The target was the IrrE N-terminal-like domain-containing protein from Rhodococcus.

Target sequence: MQPYDPWREIADDPTVQVVTRHALAAGLDGALVGRRIWLHRWLGQAGRRATLAHELVHLERGRPVGDARGRRREERVVEQIAARRLVSLDALVDAVRWCGTESLAELAEHLWVDVTAVRARLTALTELERRVVEAAIEANAENESDAP

Starting minibinder sequence: QYQISLYNLKGADNLDVVEKALEILAEVIQAEYEIVKAEGNPENEKTLKELKEEKAAVEERIERVREEKAQ

Predicted structure:
Amino acid sequence: MQPYDPWREIADDPTVQVVTRHALAAGLDGALVGRRIWLHRWLGQAGRRATLAHELVHLERGRPVGDARGRRREERVVEQIAARRLVSLDALVDAVRWCGTESLAELAEHLWVDVTAVRARLTALTELERRVVEAAIEANAENESDAP
Amino acid sequence: QYQISLYNLKGADNLDVVEKALEILAEVIQAEYEIVKAEGNPENEKTLKELKEEKAAVEERIERVREEKAQ
């Protein structure tokens, strides 16, 4: 099964354009204006993948509700939706078995995303997903206790 | 219907971060305006007007943030 690829998603939609050559500010990884997605020029490939997925969810959901609290809530919803697309349960289990859960940065490197996506994925587990991830955590602990 | 969405704010509780992000958004809207204008298509006149209006709305939000910071 191929991992989710937001670049492939937009390849089938000629109405969406991506701009990668502008330097945005620190703390601002992307913007959506109309159907044009602006990615910060200096993002690495994992950051571009995560940011593009995030902006595609914004495009799908339309304009946020109008006040600051509503916009913050919408941003959290968008982060969770994008994270579920970027990080399948199978990929998450594999990353946890390999890295454990103590370093979100190691998980993000393994999963080819950013820390924001890993955090959002872990906070949005369903009950079934949580059970599967807990088993992976136990498997990681057993492997580390077996080290020579 | 032309759509402009505001998003992306890591550190949105900090007015300095919010101000900076809005300034960049205004620059991105202006860059979009210039791209669309350079295409020279008369059908884009409504889009160009909407982009100007959205930039003005962002600039007004910037002013309100600056006023809040001054308190």

All structures and effects on binding described here were computed, not measured.

## Mutant 1

The first mutant combined Y2L and S5D, and was predicted to bind better than the starting design. On the binder's strand, S5 had made only a backbone hydrogen bond with target L32. Aspartate kept it, hydrogen-bonded to target H54 and H58, and packed against target E55 and H58, despite the nearby negative charges of target E55 and E75. In the preceding loop, binder L2 retained the tyrosine's contact with target G34 and added a backbone hydrogen bond to target R63.

The bonds to the histidines may explain the gain, although neither mutation was tested alone. Both were carried forward as the baseline.

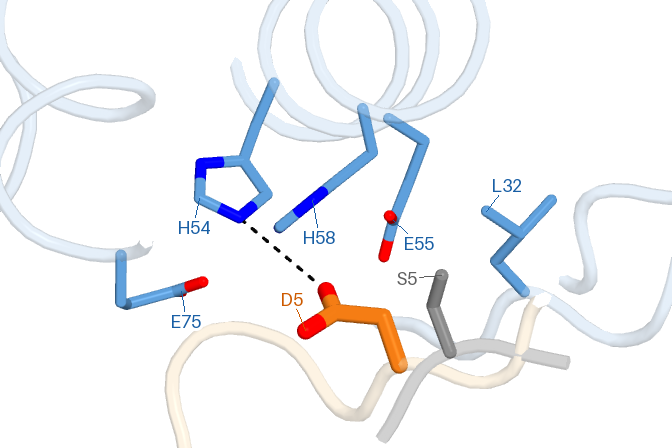
S5D (old side chain gray, new orange) with target L32, H54, E55, H58 and E75 (blue), the old binder overlaid on the new pose. Dashes in these pictures mark polar contacts in a single prediction; the text follows the consensus of the predictions, so the two can differ.

## Mutant 2

With Q3D and K10L in place, predicted binding was far weaker than for the baseline. Both changed binder loops. Q3 had hydrogen-bonded to the backbone of target H58 and G62, and K10 had formed a salt bridge with target D29. The mutant could not be placed reliably on the target. Aspartate may have been too short to replace glutamine, and leucine cannot form a salt bridge, so either could have contributed.

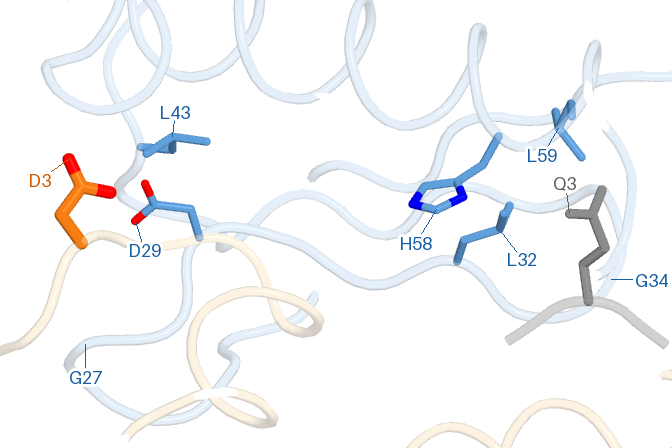
Q3D overlaid on the earlier pose, with target G27, D29, L32, G34, L43, H58 and L59.

## Mutant 3

The prediction for E27Q was a large gain in affinity. This position in the binder's first helix made no consistent target contact as either glutamate or glutamine, but the packing around it changed. Binder L25 gained contacts with target A31 and W38, and binder V28 with target H22. Meanwhile, binder Q3, I24 and I29 parted from target L59, L24 and V33, respectively.

Removing the charge may have let the helix settle differently, though no direct contact explained the gain. E27Q joined Y2L and S5D in the baseline.

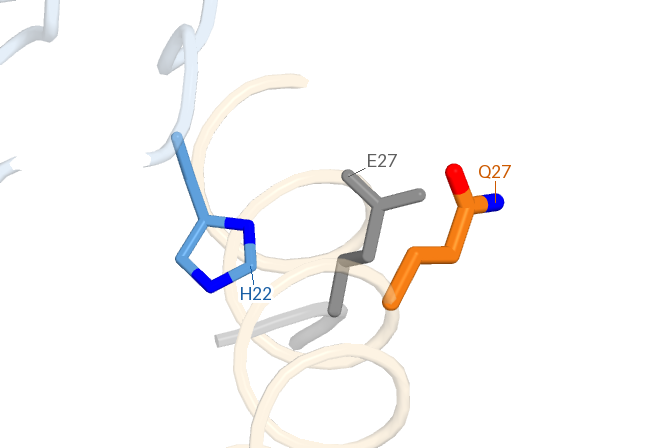
E27Q shown with target H22.

## Mutant 4

D5H with E32S appeared to impair modeled binding severely. Binder H5 still hydrogen-bonded to target H58, but no longer to target H54. In the first helix, binder E32 had formed a salt bridge with target R21 and contacted target H22 and W38; serine offered only a hydrogen bond to target R36. Neighboring helix packing also receded. Either site could have accounted for the loss, and neither mutation was kept.

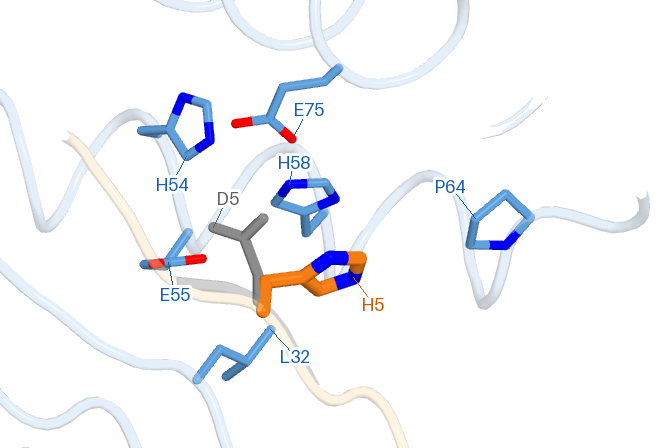
D5H with target L32, H54, E55, H58, P64 and E75.

## Mutant 5

With D5N alone, the binder was expected to bind much less well than the baseline. Asparagine kept the bonds to target L32 and H58, but hydrogen-bonded to target E55 in place of H54. The helix contacts gained with E27Q also disappeared.

Removing a negative charge beside two glutamates might seem helpful. Yet asparagine is nearly the same size as aspartate, so the comparison suggested that the carboxylate itself suited the target's histidine pair.

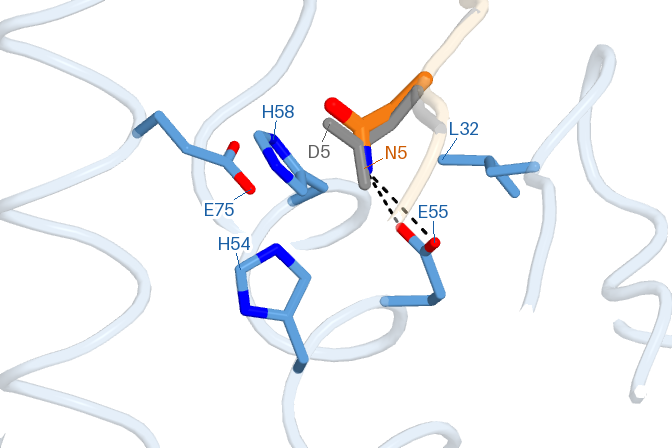
D5N with target L32, H54, E55, H58 and E75.

## Mutant 6

The form carrying L6V and I29T performed far worse than the baseline in the prediction. Binder L6, on the strand, had packed against target L28, and binder I29, on the first helix, against target W38. No dependable binding arrangement emerged. A shorter valine and a more polar threonine could each have weakened a hydrophobic contact.

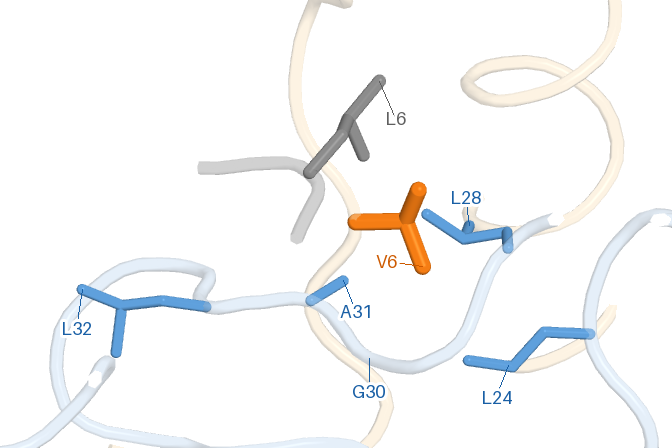
L6V overlaid on the earlier pose, with target L24, L28, G30, A31 and L32.

## Mutant 7

L9A and D13S were modeled together and appeared to impair binding greatly. In the loop after the strand, binder L9 had rested against target L28, whereas binder D13 had only grazed target R72. The mutant's placement was uncertain. Losing the leucine's nonpolar bulk was a plausible cause, though D13S could not be excluded.

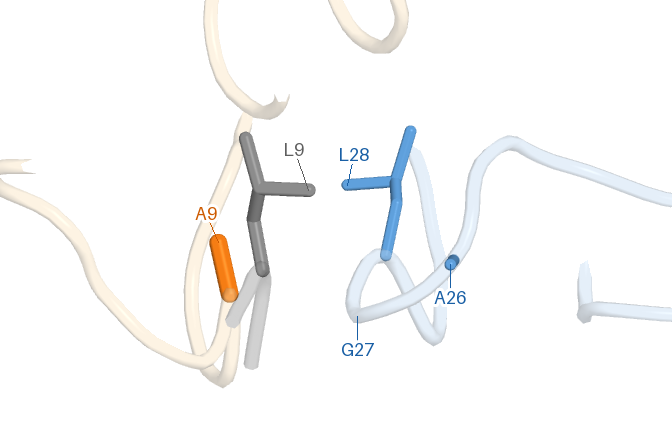
L9A with target A26, G27 and L28.

## Mutant 8

With I4L and L6Q in the strand, computed binding was much weaker than for the baseline. Binder I4 had lightly touched target L32 and V33, and binder L6 had contacted target L28. Neither replacement held a steady contact. The binder shifted, and its Q3 lost the backbone hydrogen bond with target G34, suggesting that one or both original side chains helped to seat the strand.

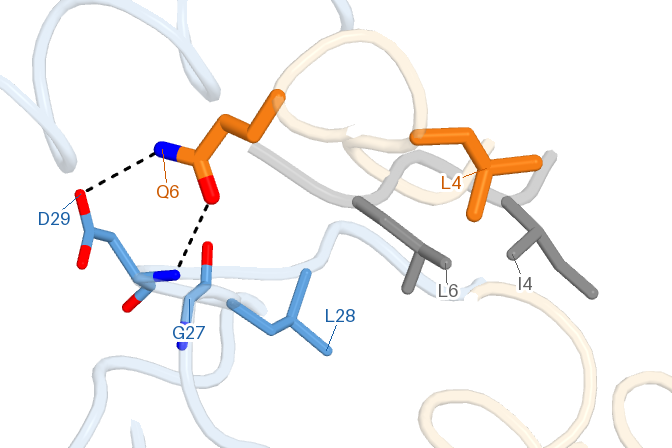
L6Q and I4L with target G27, L28 and D29, the old binder overlaid on the new pose.

## Mutant 9

Q3E with I35M probably made no real difference to predicted affinity. Binder E3 preserved the backbone bond with target G34 and the packing against target L32 and R63, and it hydrogen-bonded to target H58. Glutamate has glutamine's length, which may explain the tolerance. On the first helix, binder M35 kept isoleucine's contact with target R21 and also reached target H22. The baseline was retained.

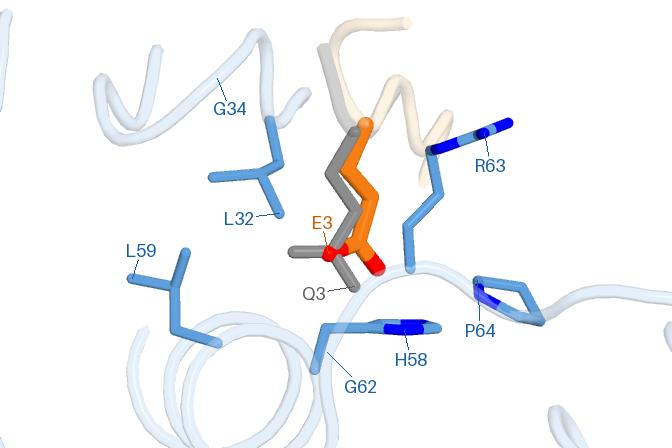
Q3E with target L32, G34, H58, L59, G62, R63 and P64.

## Mutant 10

I4E with E54Q appeared to reduce modeled binding. On the second helix, binder Q54 still packed against target V33 and R36, but the salt bridge with R36 became a hydrogen bond. Binder E4 lost isoleucine's light contacts, and binder L2 and Q3 shed some of theirs. Weaker charge pairing, a loosened strand or both may have been responsible.

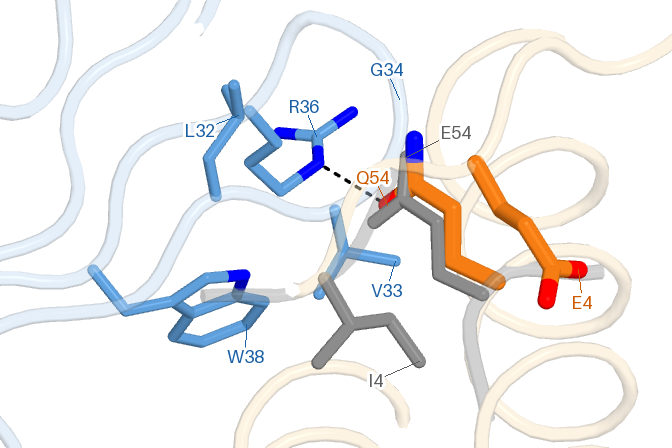
E54Q and I4E with target L32, V33, G34, R36 and W38.

## Mutant 11

With T47D, the binder was predicted to bind far worse than the baseline. Binder T47, on the second helix, had only brushed target R36, yet the mutant had no reliable placement. Although aspartate near arginine might look attractive, it favored nothing that could be identified here. The contacts did not explain a loss this large.

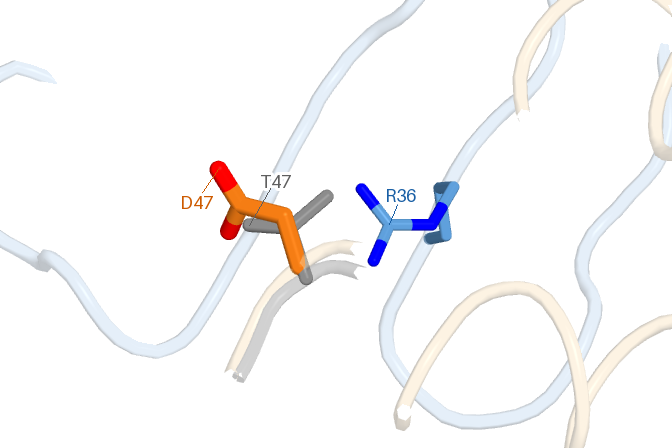
T47D overlaid on the earlier pose, with target R36.

## Mutant 12

The form with L6Y and E50R fell far below the baseline in computed binding. Binder L6 had contacted target L28, and binder E50, on the second helix, had formed a salt bridge with target R36. The new complex was too uncertain to interpret. Charge reversal presumably turned attraction into repulsion, and tyrosine may have fitted poorly in the leucine's place.

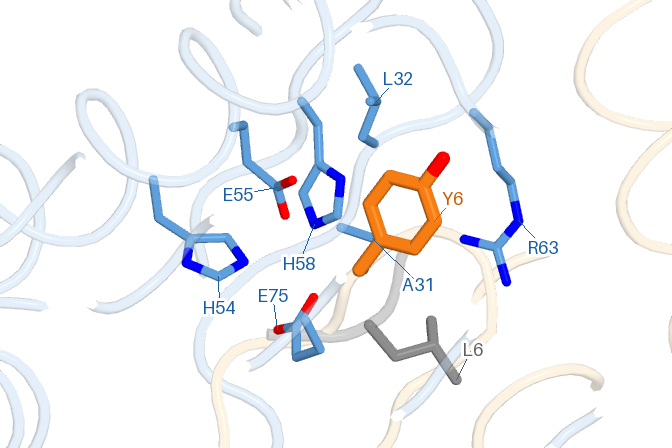
L6Y overlaid on the earlier pose, with target A31, L32, H54, E55, H58, R63 and E75.

## Mutant 13

I35M was modeled alone and appeared to leave binding essentially unaffected. Methionine lay against target R21 as isoleucine had, and binder I24 regained contact with target L24. Either nonpolar side chain seemed adequate here, and the mutation was not adopted.

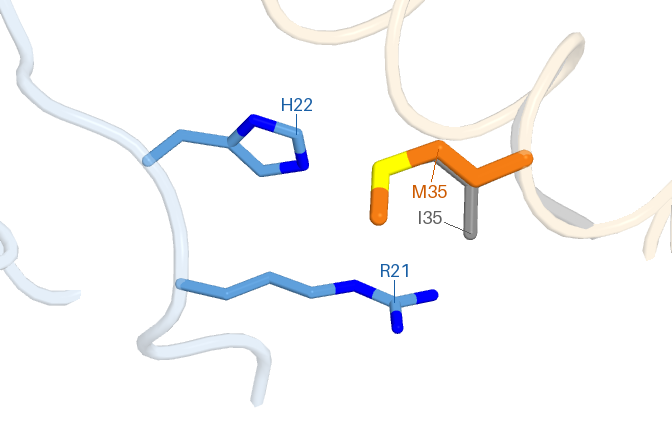
I35M with target R21 and H22.

## Mutant 14

With I29A and L51E in place, predicted binding was far weaker than for the baseline. Binder I29 and L51, one from each helix, had both packed against target W38, and L51 also against target R36. No trustworthy pose was found. Trimming one side chain and charging the other probably removed hydrophobic cover from the tryptophan, and may also have disturbed the binder's fold.

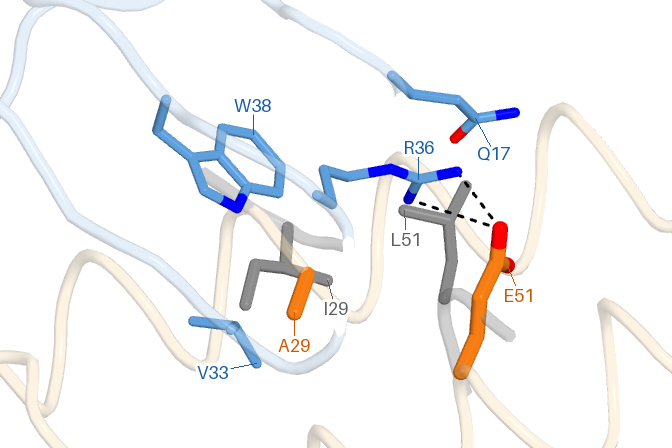
L51E and I29A with target Q17, V33, R36 and W38.

## Mutant 15

The prediction for L9A with I24V was a large loss in affinity. Binder A9 gave up leucine's contact with target L28 and only skimmed target G27. Binder V24 met target L24 and L28, whereas isoleucine had met target A25. Binder D5 also lost its bond to target H54. Sharing L9A with mutant 7 strengthened the case for the leucine without isolating its effect.

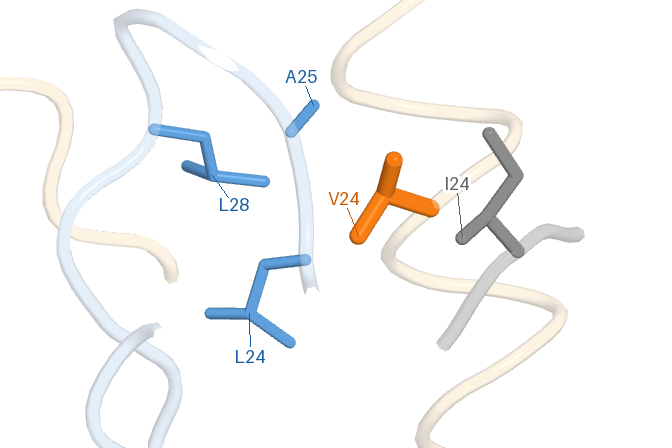
I24V with target L24, A25 and L28.

## Mutant 16

L6R with L25M appeared to weaken computed binding sharply. Binder L6 had lain against target L28, and binder L25 against target A31 and W38. The mutant could not be positioned with confidence. Putting a charge at a hydrophobic contact seemed the likelier cause, since methionine remained nonpolar.

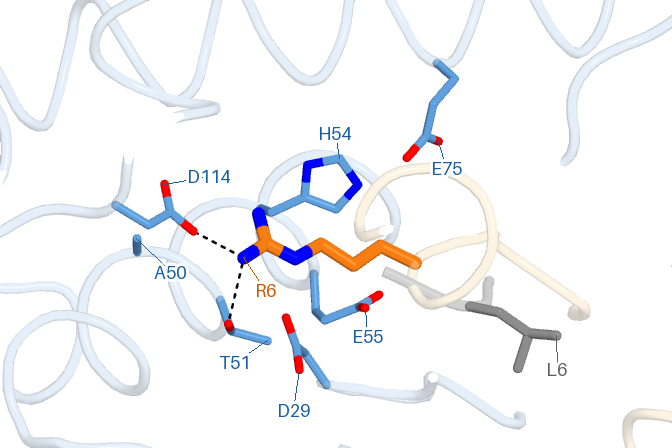
L6R with target D29, A50, T51, H54, E55, E75 and D114.

## Mutant 17

With Q3I, the binder was expected to bind much more weakly than the baseline. Isoleucine kept only the packing against target R63, losing glutamine's other contacts, including the hydrogen bonds with target G34 and H58. Together with Q3E and Q3D, this suggested that the position needed both polarity and reach.

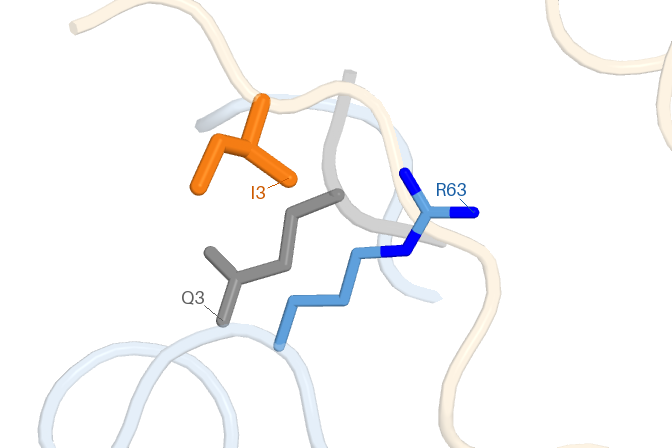
Q3I with target R63, the old binder overlaid on the new pose.

## Mutant 18

The form with only L6R performed far worse than the baseline in modeled binding. Arginine lost the contact with target L28 and found no steady alternative. The binder shifted, breaking the bonds from its Q3 to target G34 and H58. L6R was therefore damaging even without L25M, consistent with a site suited to leucine's shape and hydrophobicity.

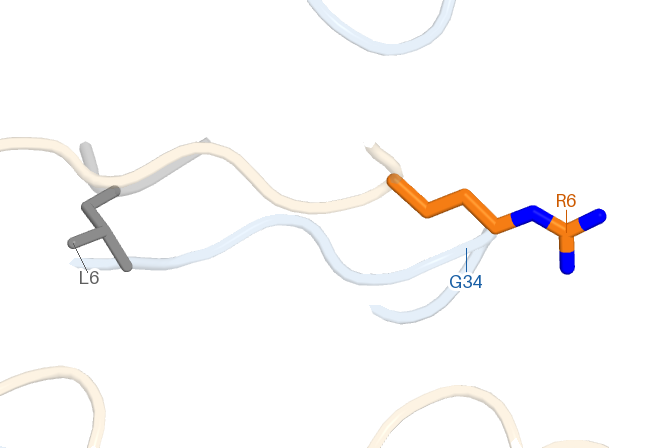
L6R with target G34, the old binder overlaid on the new pose.

## The final design

The best design was mutant 3, carrying Y2L, S5D and E27Q. It was predicted to bind far better than the starting design, and its interface was modeled with confidence.

Final sequence: QLQIDLYNLKGADNLDVVEKALEILAQVIQAEYEIVKAEGNPENEKTLKELKEEKAAVEERIERVREEKAQ

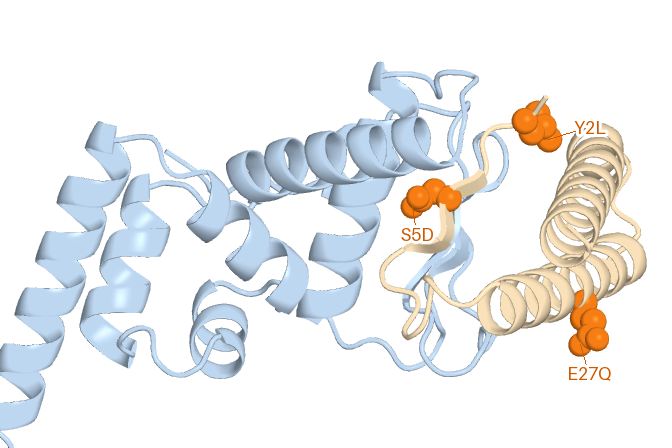
The final complex, with the target pale blue, the binder pale orange and the side chains changed by Y2L, S5D and E27Q as orange spheres.

The predictions favored a binder whose strand and adjoining loops paired with the target backbone between G27 and G34. Along this segment, single mutations supported aspartate at binder position 5, facing target H54 and H58, and leucine at position 6, against target L28. Binder position 3 suited a long polar side chain, glutamine or glutamate. Binder Y7 and N8 hydrogen-bonded to target D114 but were never varied.

Paired mutations gave less certain support for the remaining contacts. They favored leucine at binder position 9 and sizable aliphatic residues at positions 29 and 51, around target W38. They also favored glutamates at binder positions 32, 50 and 54, opposite target R21 and R36. Glutamine was strongly preferred to glutamate at binder position 27, while position 35 accepted isoleucine or methionine.

The predictions argued against replacing the carboxylate of binder D5, making Q3 nonpolar or putting aspartate at position 47. More broadly, they disfavored shrinking or charging the hydrophobic contacts and removing the acidic partners of the target's arginines.